Client: The target is a plasmid stabilization protein from Burkholderiales: MSHKVKVLAYAKDDYREIRGYVKRKFGDKVWMTVEADFKKLLLQIADMPLAGFVPEEIEALGLVHYRQRLVGQTRVIYQIKGEEIFVHMFVDTGKDFASVLYDRLMSK

The starting antibody Fv is: VH: QVQLVQSGAEVKKPGASVKVSCKASGYTFIIHAYHWVRQAPGQGLEWMGRIIPIRSYIKYAPRLQDRVTMTRDTSTSTVYMELSSLRSEDTAVYYCARAHNGSLLYWGQGTTVTVSS VL: DVVMTQSPLSLPVTLGQPASISCKSSQSLQNPEGYNGLNWFQQRPGQSPRRLILWVSNRDSGVPDRFSGSGSGTDFTLKISRVEAEDVGVYYCMQSFQKPYTFGQGTRLEIK

Modelled complex:
């Protein structure tokens, strides 16, 4: 049974930023591959949401029901709420994840 | 930029304890993981444990768990490592390091601890 | 504990020549998503360790592109395409796959 995956507004902004960067640096053909990998991962999250990993940064903040999957150099951070899944962030692995996570989910 | 400044060198007798401090400079001290790693003279590196200050979320190396205590003081942005029942083989340089993606990106300057009778 | 084994332990290299360091783990470092928790560090004489590479192949900012990492599972390699004088030091692999984190014995790189 698949869950309904909703990509939140800030996560859509993250995705657009990643698309722009990949297209500029590596071209459209590389982006097509990366986009396919993202789509495949979102389907896997919808199908098996509990297969995702819980990073120490998430545990340390007490963020229950949040999980991570990785595709290439990108963390996909999502929240499981019943039959729905909310994608909160697409985060480059080169960034300081603890800081980005705190700024997005914990600061006012 | 992230800086980690450790306390000065210590000389101790066997059976004593040592407490090493590591002061972090940075906006969001409490959300990062701080690790302790030691290096005996002429030897490799040994991981001792880590603390995440926001909830005192601690993990110790099993080999040291009975003798090591890690703490923090959020008002001074400082983490501490205390090692008790010191032995001569505890003579080492003790490093603190701040994690990035679970690995050790930022390192302190090291604190030499000498245990001798 | 995961045992990390480096070879060679001593590596004399002529300036400008390549260098290669092997790191092997006693168990797979690969997570269910296919990523490996293997990292590389450089320690110059008298200095703290410095991370060079995160997760097999991801060079940190400021690390020259002559450094590259590869491998998966239990077998990993750090390569320096052209050794320079400032590369002298000890190189460590470290697994961050599970606690306790463990390091290889170190490889001392020297200019001959």
């Amino acid at each position: 049974m698949s869950h309904k995956v909703k990509v939140l507004a800030y996560a859509k902004d993250d995705y657009r930023e990643i698309r722009g960067y990949v297209k500029r640096k590596f071209g459209d053909k590389v982006w097509m591959t990366v986009e396919a990998d993202f789509k495949k991962l979102l389907l896997q999250i919808a199908d098996m949401p509990l297969a995702g990993f819980v990073p120490e940064e998430i545990e340390a903040l007490g963020l229950v029901h949040y999980r991570q999957r990785l595709v290439g150099q990108t963390r996909v951070i999502y929240q499981i709420k019943g039959e729905e899944i909310f994608v909160h962030m697409f985060v480059d692995t080169g960034k300081d994840f603890a800081s980005v996570l705190y700024d997005r989910l914990m600061s006012k | 930029q992230v800086q980690l400044v450790q306390s000065g060198a210590e000389v101790k007798k066997p059976g004593a304890s040592v407490k090493v401090s590591c002061k972090a400079s940075g906006y969001t001290f409490i959300i990062h993981a701080y690790h302790w790693v030691r290096q005996a003279p002429g030897q490799g590196l040994e991981w001792m444990g880590r603390i995440i200050p926001i909830r005192s979320y601690i993990k110790y190396a099993p080999r040291l768990q009975d003798r090591v205590t890690m703490t923090r003081d959020t008002s001074t942005s400082t983490v501490y490592m205390e090692l008790s029942s010191l032995r001569s083989e505890d003579t080492a340089v003790y490093y603190c390091a701040r994690a990035h993606n679970g690995s050790l990106l930022y390192w302190g300057q090291g604190t030499t601890v000498t245990v001798s009778s | 504990d995961v045992v990390m084994t480096q070879s060679p332990l001593s590596l004399p290299v002529t300036l400008g020549q390549p260098a290669s360091i092997s790191c092997k783990s006693s168990q797979s470092l690969q997570n269910p998503e296919g990523y490996n928790g293997l990292n590389w560090f450089q320690q110059r004489p008298g200095q703290s360790p410095r991370r060079l590479i995160l997760w097999v192949s991801n060079r940190d900012s400021g690390v020259p592109d002559r450094f590259s990492g590869s491998g998966s599972g239990t077998d990993f390699t750090l390569k320096i395409s052209r050794v320079e004088a400032e590369d002298v030091g000890v190189y460590y692999c470290m697994q961050s796959f599970q606690k306790p984190y463990t390091f290889g014995q170190g490889t001392r790189l020297e200019i001959k």

Consultant: All structures and mutation effects here are computed predictions, not measurements.

Client: Take L:W55N, numbering each chain sequentially, with H: and L: for the antibody's heavy and light chains and no prefix for the target. L:Trp55 rests against Thr93. Would the mutation strengthen the grip?

Consultant: No, predicted binding stays roughly where it was, so the parent stands. Asparagine makes no lasting contact, and backbone hydrogen bonds shift elsewhere. The large ring seems dispensable.

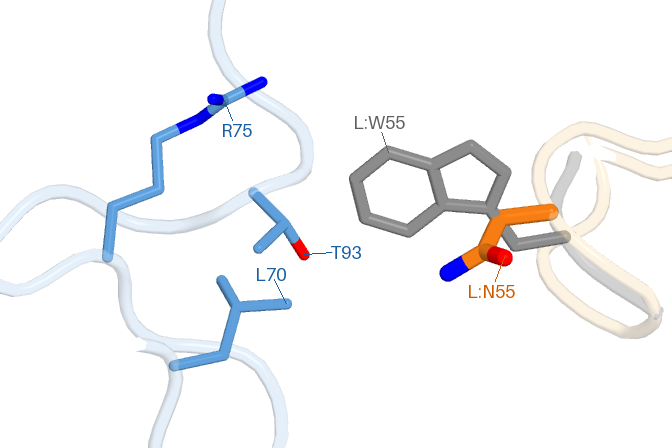
L:W55N near Leu70, Arg75 and Thr93, with the old side chain gray, the new one orange and target residues blue. Throughout, dashed lines are the polar contacts of just the one model drawn; only those that persist from model to model count as bonds in the text.

Client: H:Asn101 hydrogen-bonds to Arg75 and the Thr93 backbone, while L:Lys99 forms a salt bridge with Glu56. How does H:N101S/L:K99F affect the thermodynamic favourability of binding?

Consultant: It is predicted to go down. The mutant has no reliable modelled pose. Serine's shorter reach or the loss of lysine's charge could be responsible, but the pair doesn't separate them.

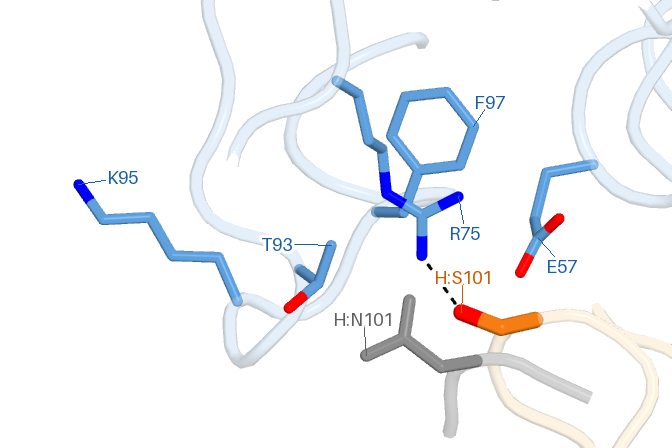
H:N101S with target Glu57, Arg75, Thr93, Lys95 and Phe97.

Client: If we introduced L:W55S, again taking the ring off Thr93, should we expect improvement?

Consultant: No, expect no meaningful change. Like asparagine, serine finds no stable partner, and L:Tyr35 loses its bond to Gly72 while H:Asn101 gains one to the Lys95 backbone. That exchange may help explain the tolerance.

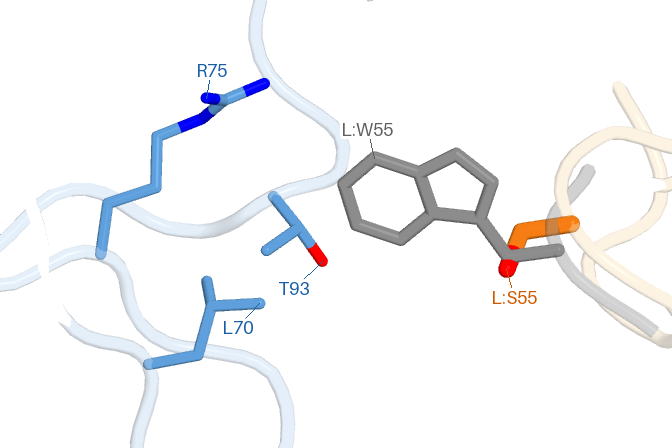
L:W55S with target Leu70, Arg75 and Thr93.

Client: In CDR-L1, L:Tyr35 lies against Leu70 and hydrogen-bonds to the Gly72 backbone. What's L:Y35K likely to do to binding?

Consultant: Likely nothing, so the parent stays. The hydrogen bond goes, but lysine still touches Leu70, its hydrocarbon stem perhaps standing in for the ring in this parent.

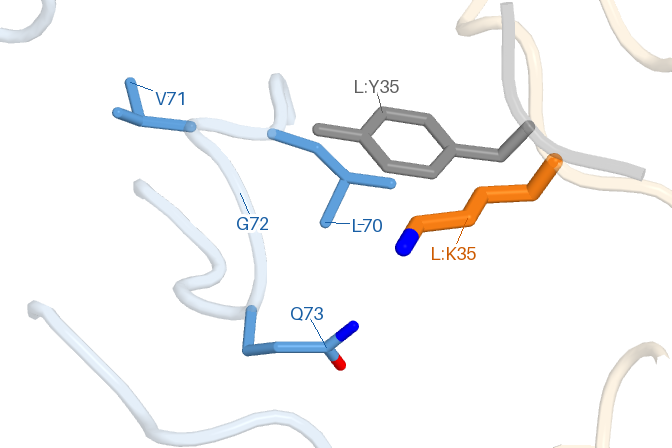
L:Y35K with target Leu70, Val71, Gly72 and Gln73.

Client: L:Glu33 sits against Arg69 and Leu70, with a salt bridge to the former and a hydrogen bond to the latter's backbone. Would changing it along with that tyrosine, as L:E33D/L:Y35P, tighten the grip?

Consultant: No, modelled binding is about the same, and neither mutation is kept. Aspartate holds the salt bridge but lets go of Leu70. Proline touches Leu70 but cannot donate a hydrogen bond to Gly72.

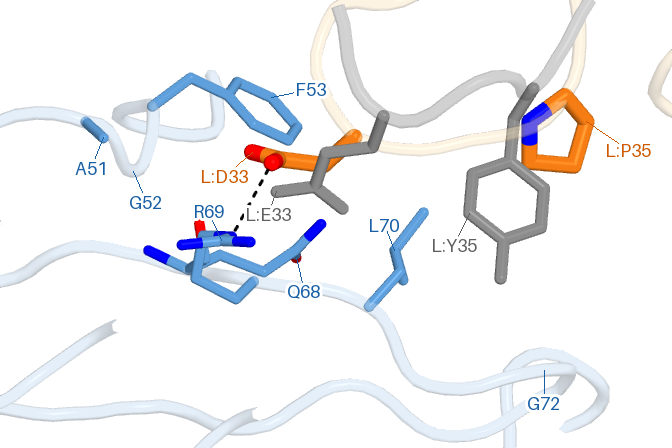
L:E33D/L:Y35P with target residues including Arg69, Leu70 and Gly72.

Client: How is the favourability of binding affected by L:E33D alone, at that same Arg69 and Leu70 contact?

Consultant: It goes up in the prediction, and this mutant becomes the parent. Aspartate keeps the packing, salt bridge and backbone bond, so the contacts don't explain the gain. A shorter acid may lose less freedom on binding. The comparison also suggests that proline cancels this benefit in the double mutant.

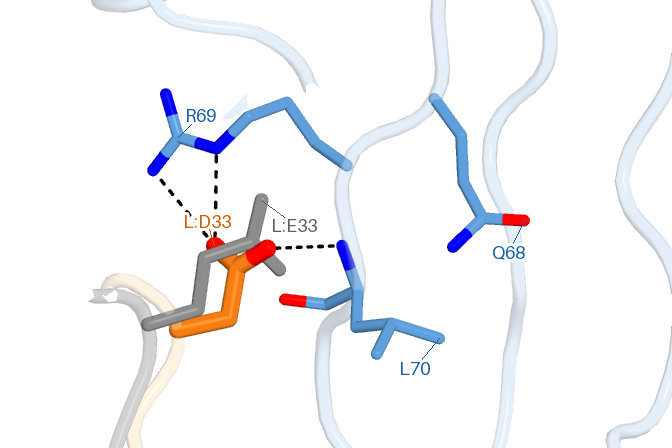
L:E33D with target Gln68, Arg69 and Leu70.

Client: H:Arg55 in CDR-H2 leans on Leu61, and L:Tyr35 still meets Leu70 and Gly72. Should we expect H:R55Q/L:Y35F to improve the binder?

Consultant: No, expect a decline. Glutamine only grazes Ala60, Leu61 and Gly62. Phenylalanine stays on Leu70 but lacks the hydroxyl for bonding to Gly72, and H:His32 loses a hydrogen bond to Asp96. Either mutation could carry the cost.

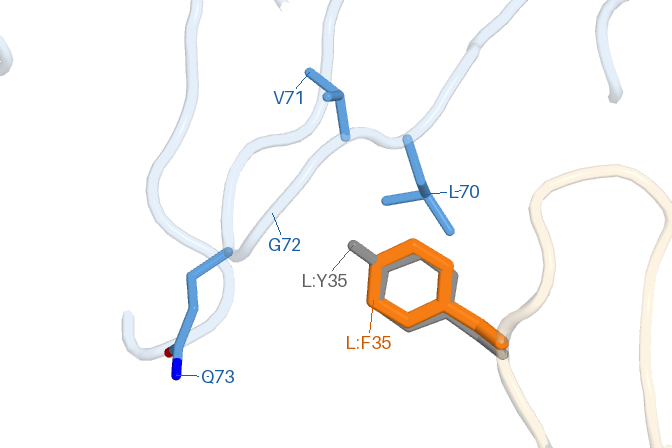
L:Y35F with target Leu70, Val71, Gly72 and Gln73.

Client: H:Arg50 packs and pairs its charge with Glu56, while H:Ile52 touches Glu56 and Ala60. What's H:R50S/H:I52V likely to do?

Consultant: Likely nothing, and the parent is retained. Serine hardly reaches Glu56, and valine keeps only Ala60. Among other shifts, H:Tyr57 settles against Glu56 and H:His100 against Asp96, which may offset the lost salt bridge.

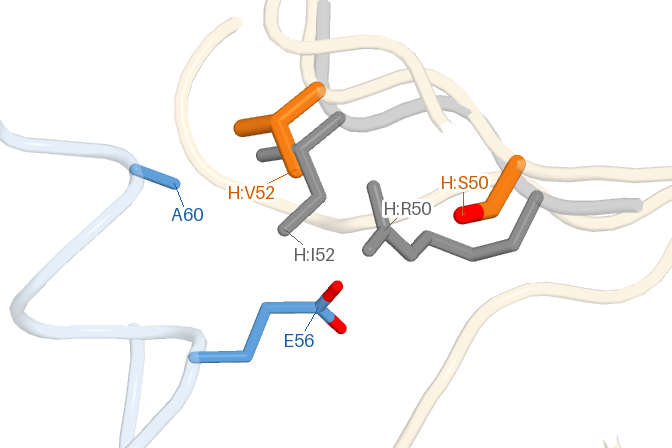
H:R50S/H:I52V with target Glu56 and Ala60.

Client: Would H:R55Y, replacing the arginine that lies on Leu61, strengthen the hold on the target?

Consultant: No, it greatly weakens the predicted grip. No trustworthy pose emerges, so contacts can't tell us why. A rigid ring may fit poorly where a flexible, positive side chain borders the acidic helix carrying Glu56 and Glu59.

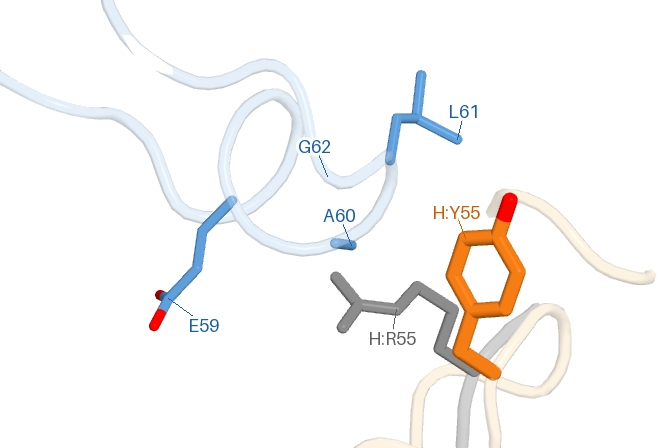
H:R55Y with target Glu59, Ala60, Leu61 and Gly62.

Client: H:Arg98 forms a salt bridge with Asp96, and L:Asp33 forms one with Arg69 while holding Leu70. How does H:R98Y/L:D33Y affect the thermodynamics?

Consultant: Computed favourability drops sharply, and the binder can't be placed with confidence. Each tyrosine removes a charge that complements the target and adds a bulky ring. That plausibly explains the loss, though each mutation's share is unknown.

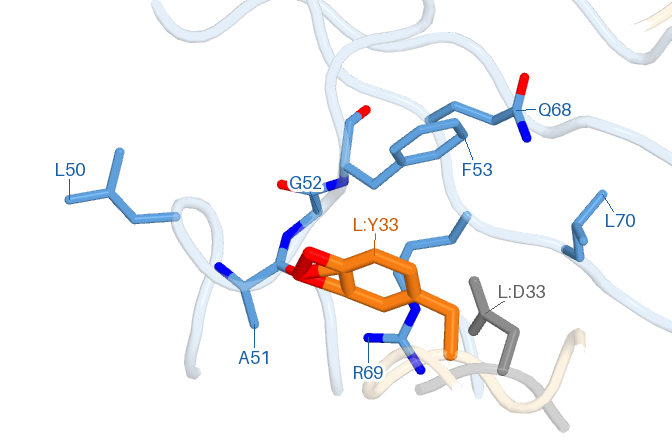
L:D33Y with target residues including Ala51, Phe53, Arg69 and Leu70.

Client: Neither H:Thr28 in CDR-H1 nor L:Pro32 in CDR-L1 consistently touches the target. If we introduced H:T28N/L:P32I, should we expect improvement?

Consultant: Yes, improvement is expected, and both join L:E33D in the parent. Isoleucine nestles against Ala51 and Arg69, while asparagine just brushes Tyr102. Added nonpolar contact beside the salt bridge is a plausible reason, but neither mutation is seen alone.

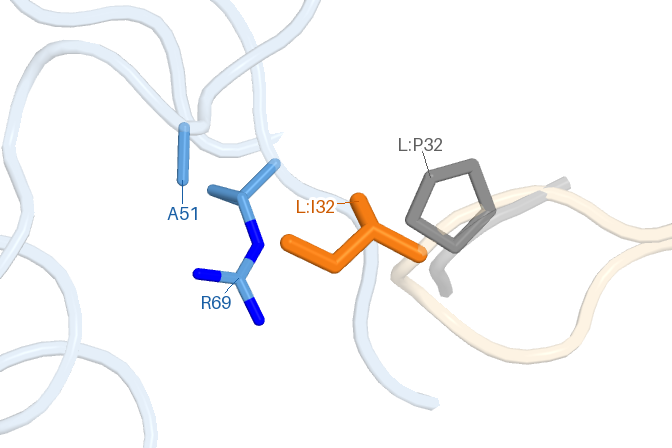
L:P32I with target Ala51 and Arg69.

Client: In this parent, L:Tyr35 still contacts Leu70 and the Gly72 backbone. What's L:Y35K likely to do here?

Consultant: Likely diminish binding. Lysine keeps both partners, including the hydrogen bond, so local contacts don't explain it, although H:His100 loses its bond to the Gly94 backbone. A mutation that is neutral in one parent can apparently be costly in another.

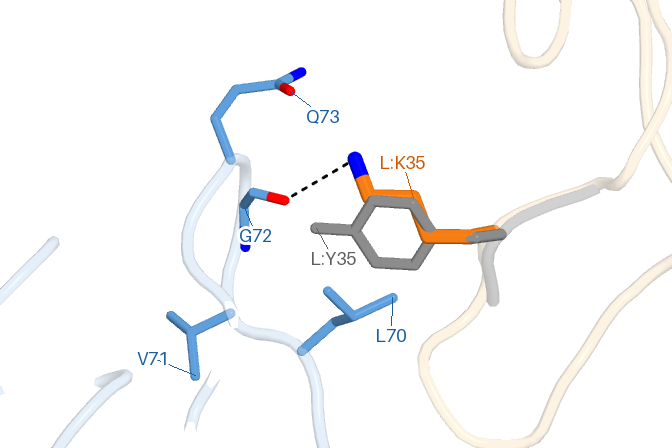
L:Y35K with target Leu70, Val71, Gly72 and Gln73.

Client: H:Ile52 rests on Glu56 and Ala60. Would H:I52L give a firmer grip?

Consultant: No, the modelled grip weakens. Leucine keeps those contacts and adds Glu59, and other heavy-chain residues gain some too. However, H:His32 comes off Asp96 and H:Ile54 off Ala60. Moving the side chain's branch may alter the fit, but similar losses are tolerated in H:R50S/H:I52V, so they are an incomplete explanation.

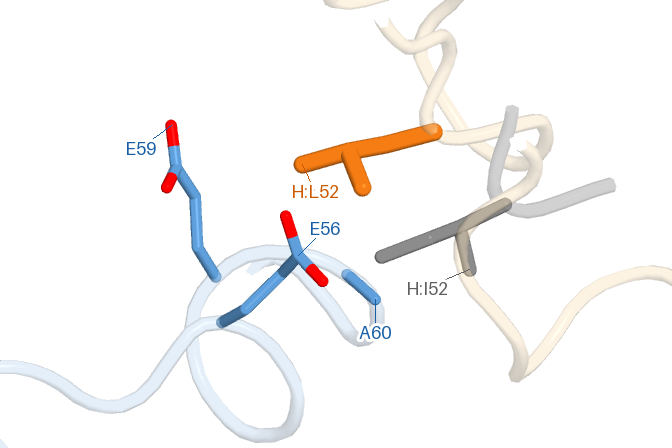
H:I52L with target Glu56, Glu59 and Ala60.

Client: L:Asp33 pairs with Arg69 and bonds to the Leu70 backbone. How is binding favourability affected by L:D33T?

Consultant: It is predicted to fall steeply. Threonine only skims Arg69, the salt bridge and backbone bond vanish, and L:Ile32 also loses Arg69. Since glutamate and aspartate both serve here, the negative charge probably anchors this loop.

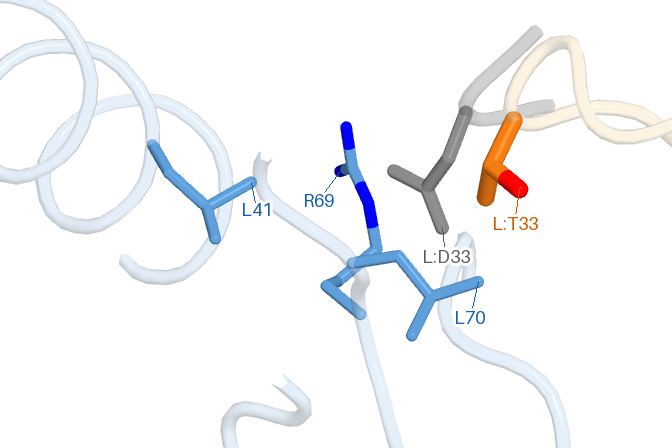
L:D33T with target Leu41, Arg69 and Leu70.

Client: H:Gly102 in CDR-H3 has no persistent target contact. Should we expect a better binder from H:G102E?

Consultant: Yes, expect improvement, and this becomes the parent. Glutamate forms a salt bridge with Arg75, which seems to outweigh sitting near the like charge of Glu57. Elsewhere, H:Asn28 gains a hydrogen bond to Ser99 and H:Ile31 reaches Leu61, while H:His100 loses its Gly94 bond.

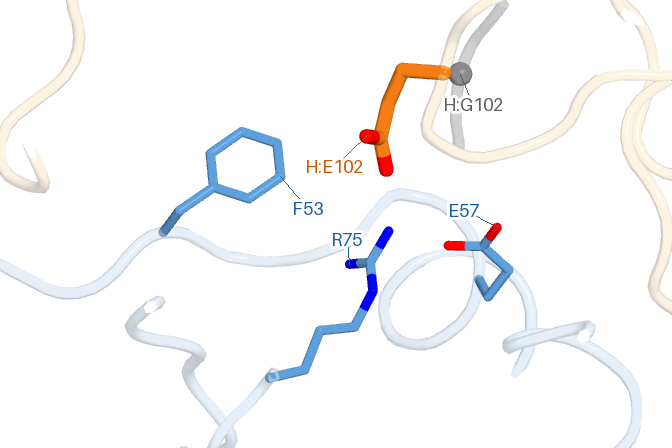
H:G102E with target Phe53, Glu57 and Arg75.

Client: Next door, H:Asn101 hydrogen-bonds to Arg75 and the Thr93 backbone. What's H:N101L likely to do to binding?

Consultant: Likely diminish it greatly. Leucine touches the same residues, but its side chain cannot hydrogen-bond. H:Glu102 also loses its salt bridge and sits near the negative Glu56, and L:Trp55 leaves Thr93. The amide probably both holds the target and positions its neighbour.

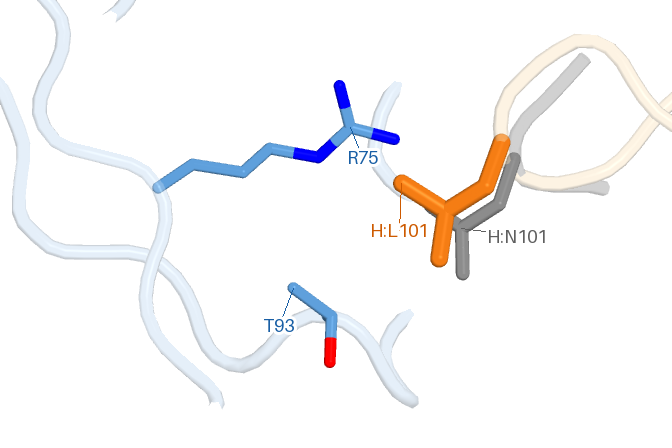
H:N101L with target Arg75 and Thr93.

Client: Which design comes out best overall?

Consultant: The one carrying H:T28N/H:G102E/L:P32I/L:E33D, which has a confidently modelled interface and is predicted to bind far better than the start: VH: QVQLVQSGAEVKKPGASVKVSCKASGYNFIIHAYHWVRQAPGQGLEWMGRIIPIRSYIKYAPRLQDRVTMTRDTSTSTVYMELSSLRSEDTAVYYCARAHNESLLYWGQGTTVTVSS VL: DVVMTQSPLSLPVTLGQPASISCKSSQSLQNIDGYNGLNWFQQRPGQSPRRLILWVSNRDSGVPDRFSGSGSGTDFTLKISRVEAEDVGVYYCMQSFQKPYTFGQGTRLEIK

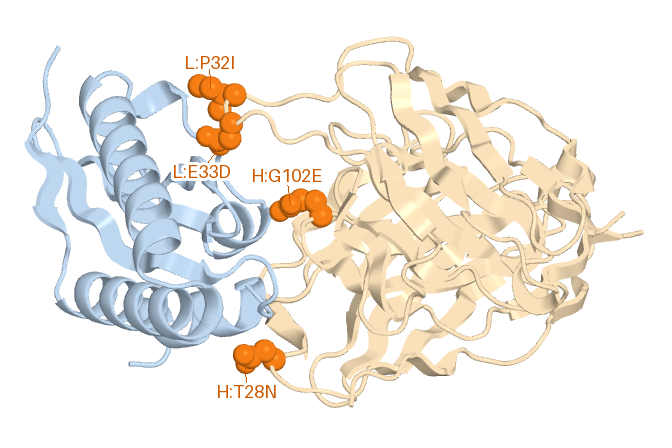
The whole final complex, with the target pale blue, the binder pale orange and side chains that differ from the start as orange spheres.

Client: What does this target want from a binder?

Consultant: The predictions favour acids facing its arginines: L:Asp33, in preference to glutamate, at Arg69, and H:Glu102 at Arg75. They also favour the amide of H:Asn101 for bonding to Arg75 and the Thr93 backbone. Around these, they prefer branched H:Ile52 against Glu56 and Ala60, flexible H:Arg55 near Ala60 and Leu61, and L:Tyr35 across Leu70 and Gly72. Nonpolar L:Ile32 and polar H:Asn28 are supported as a pair.

The salt bridges from H:Arg98 to Asp96 and L:Lys99 to Glu56 look worth keeping, though that evidence comes only from double mutants. L:Trp55 accepts smaller polar residues, and H:Arg50 can become serine alongside H:I52V, at least in the parents concerned.

The predictions argue most strongly against removing the acid at L:Asp33, replacing H:Asn101 with a nonpolar side chain, or putting tyrosine at H:Arg55. They also caution against leucine at H:Ile52, where touching more of the target comes with weaker modelled binding.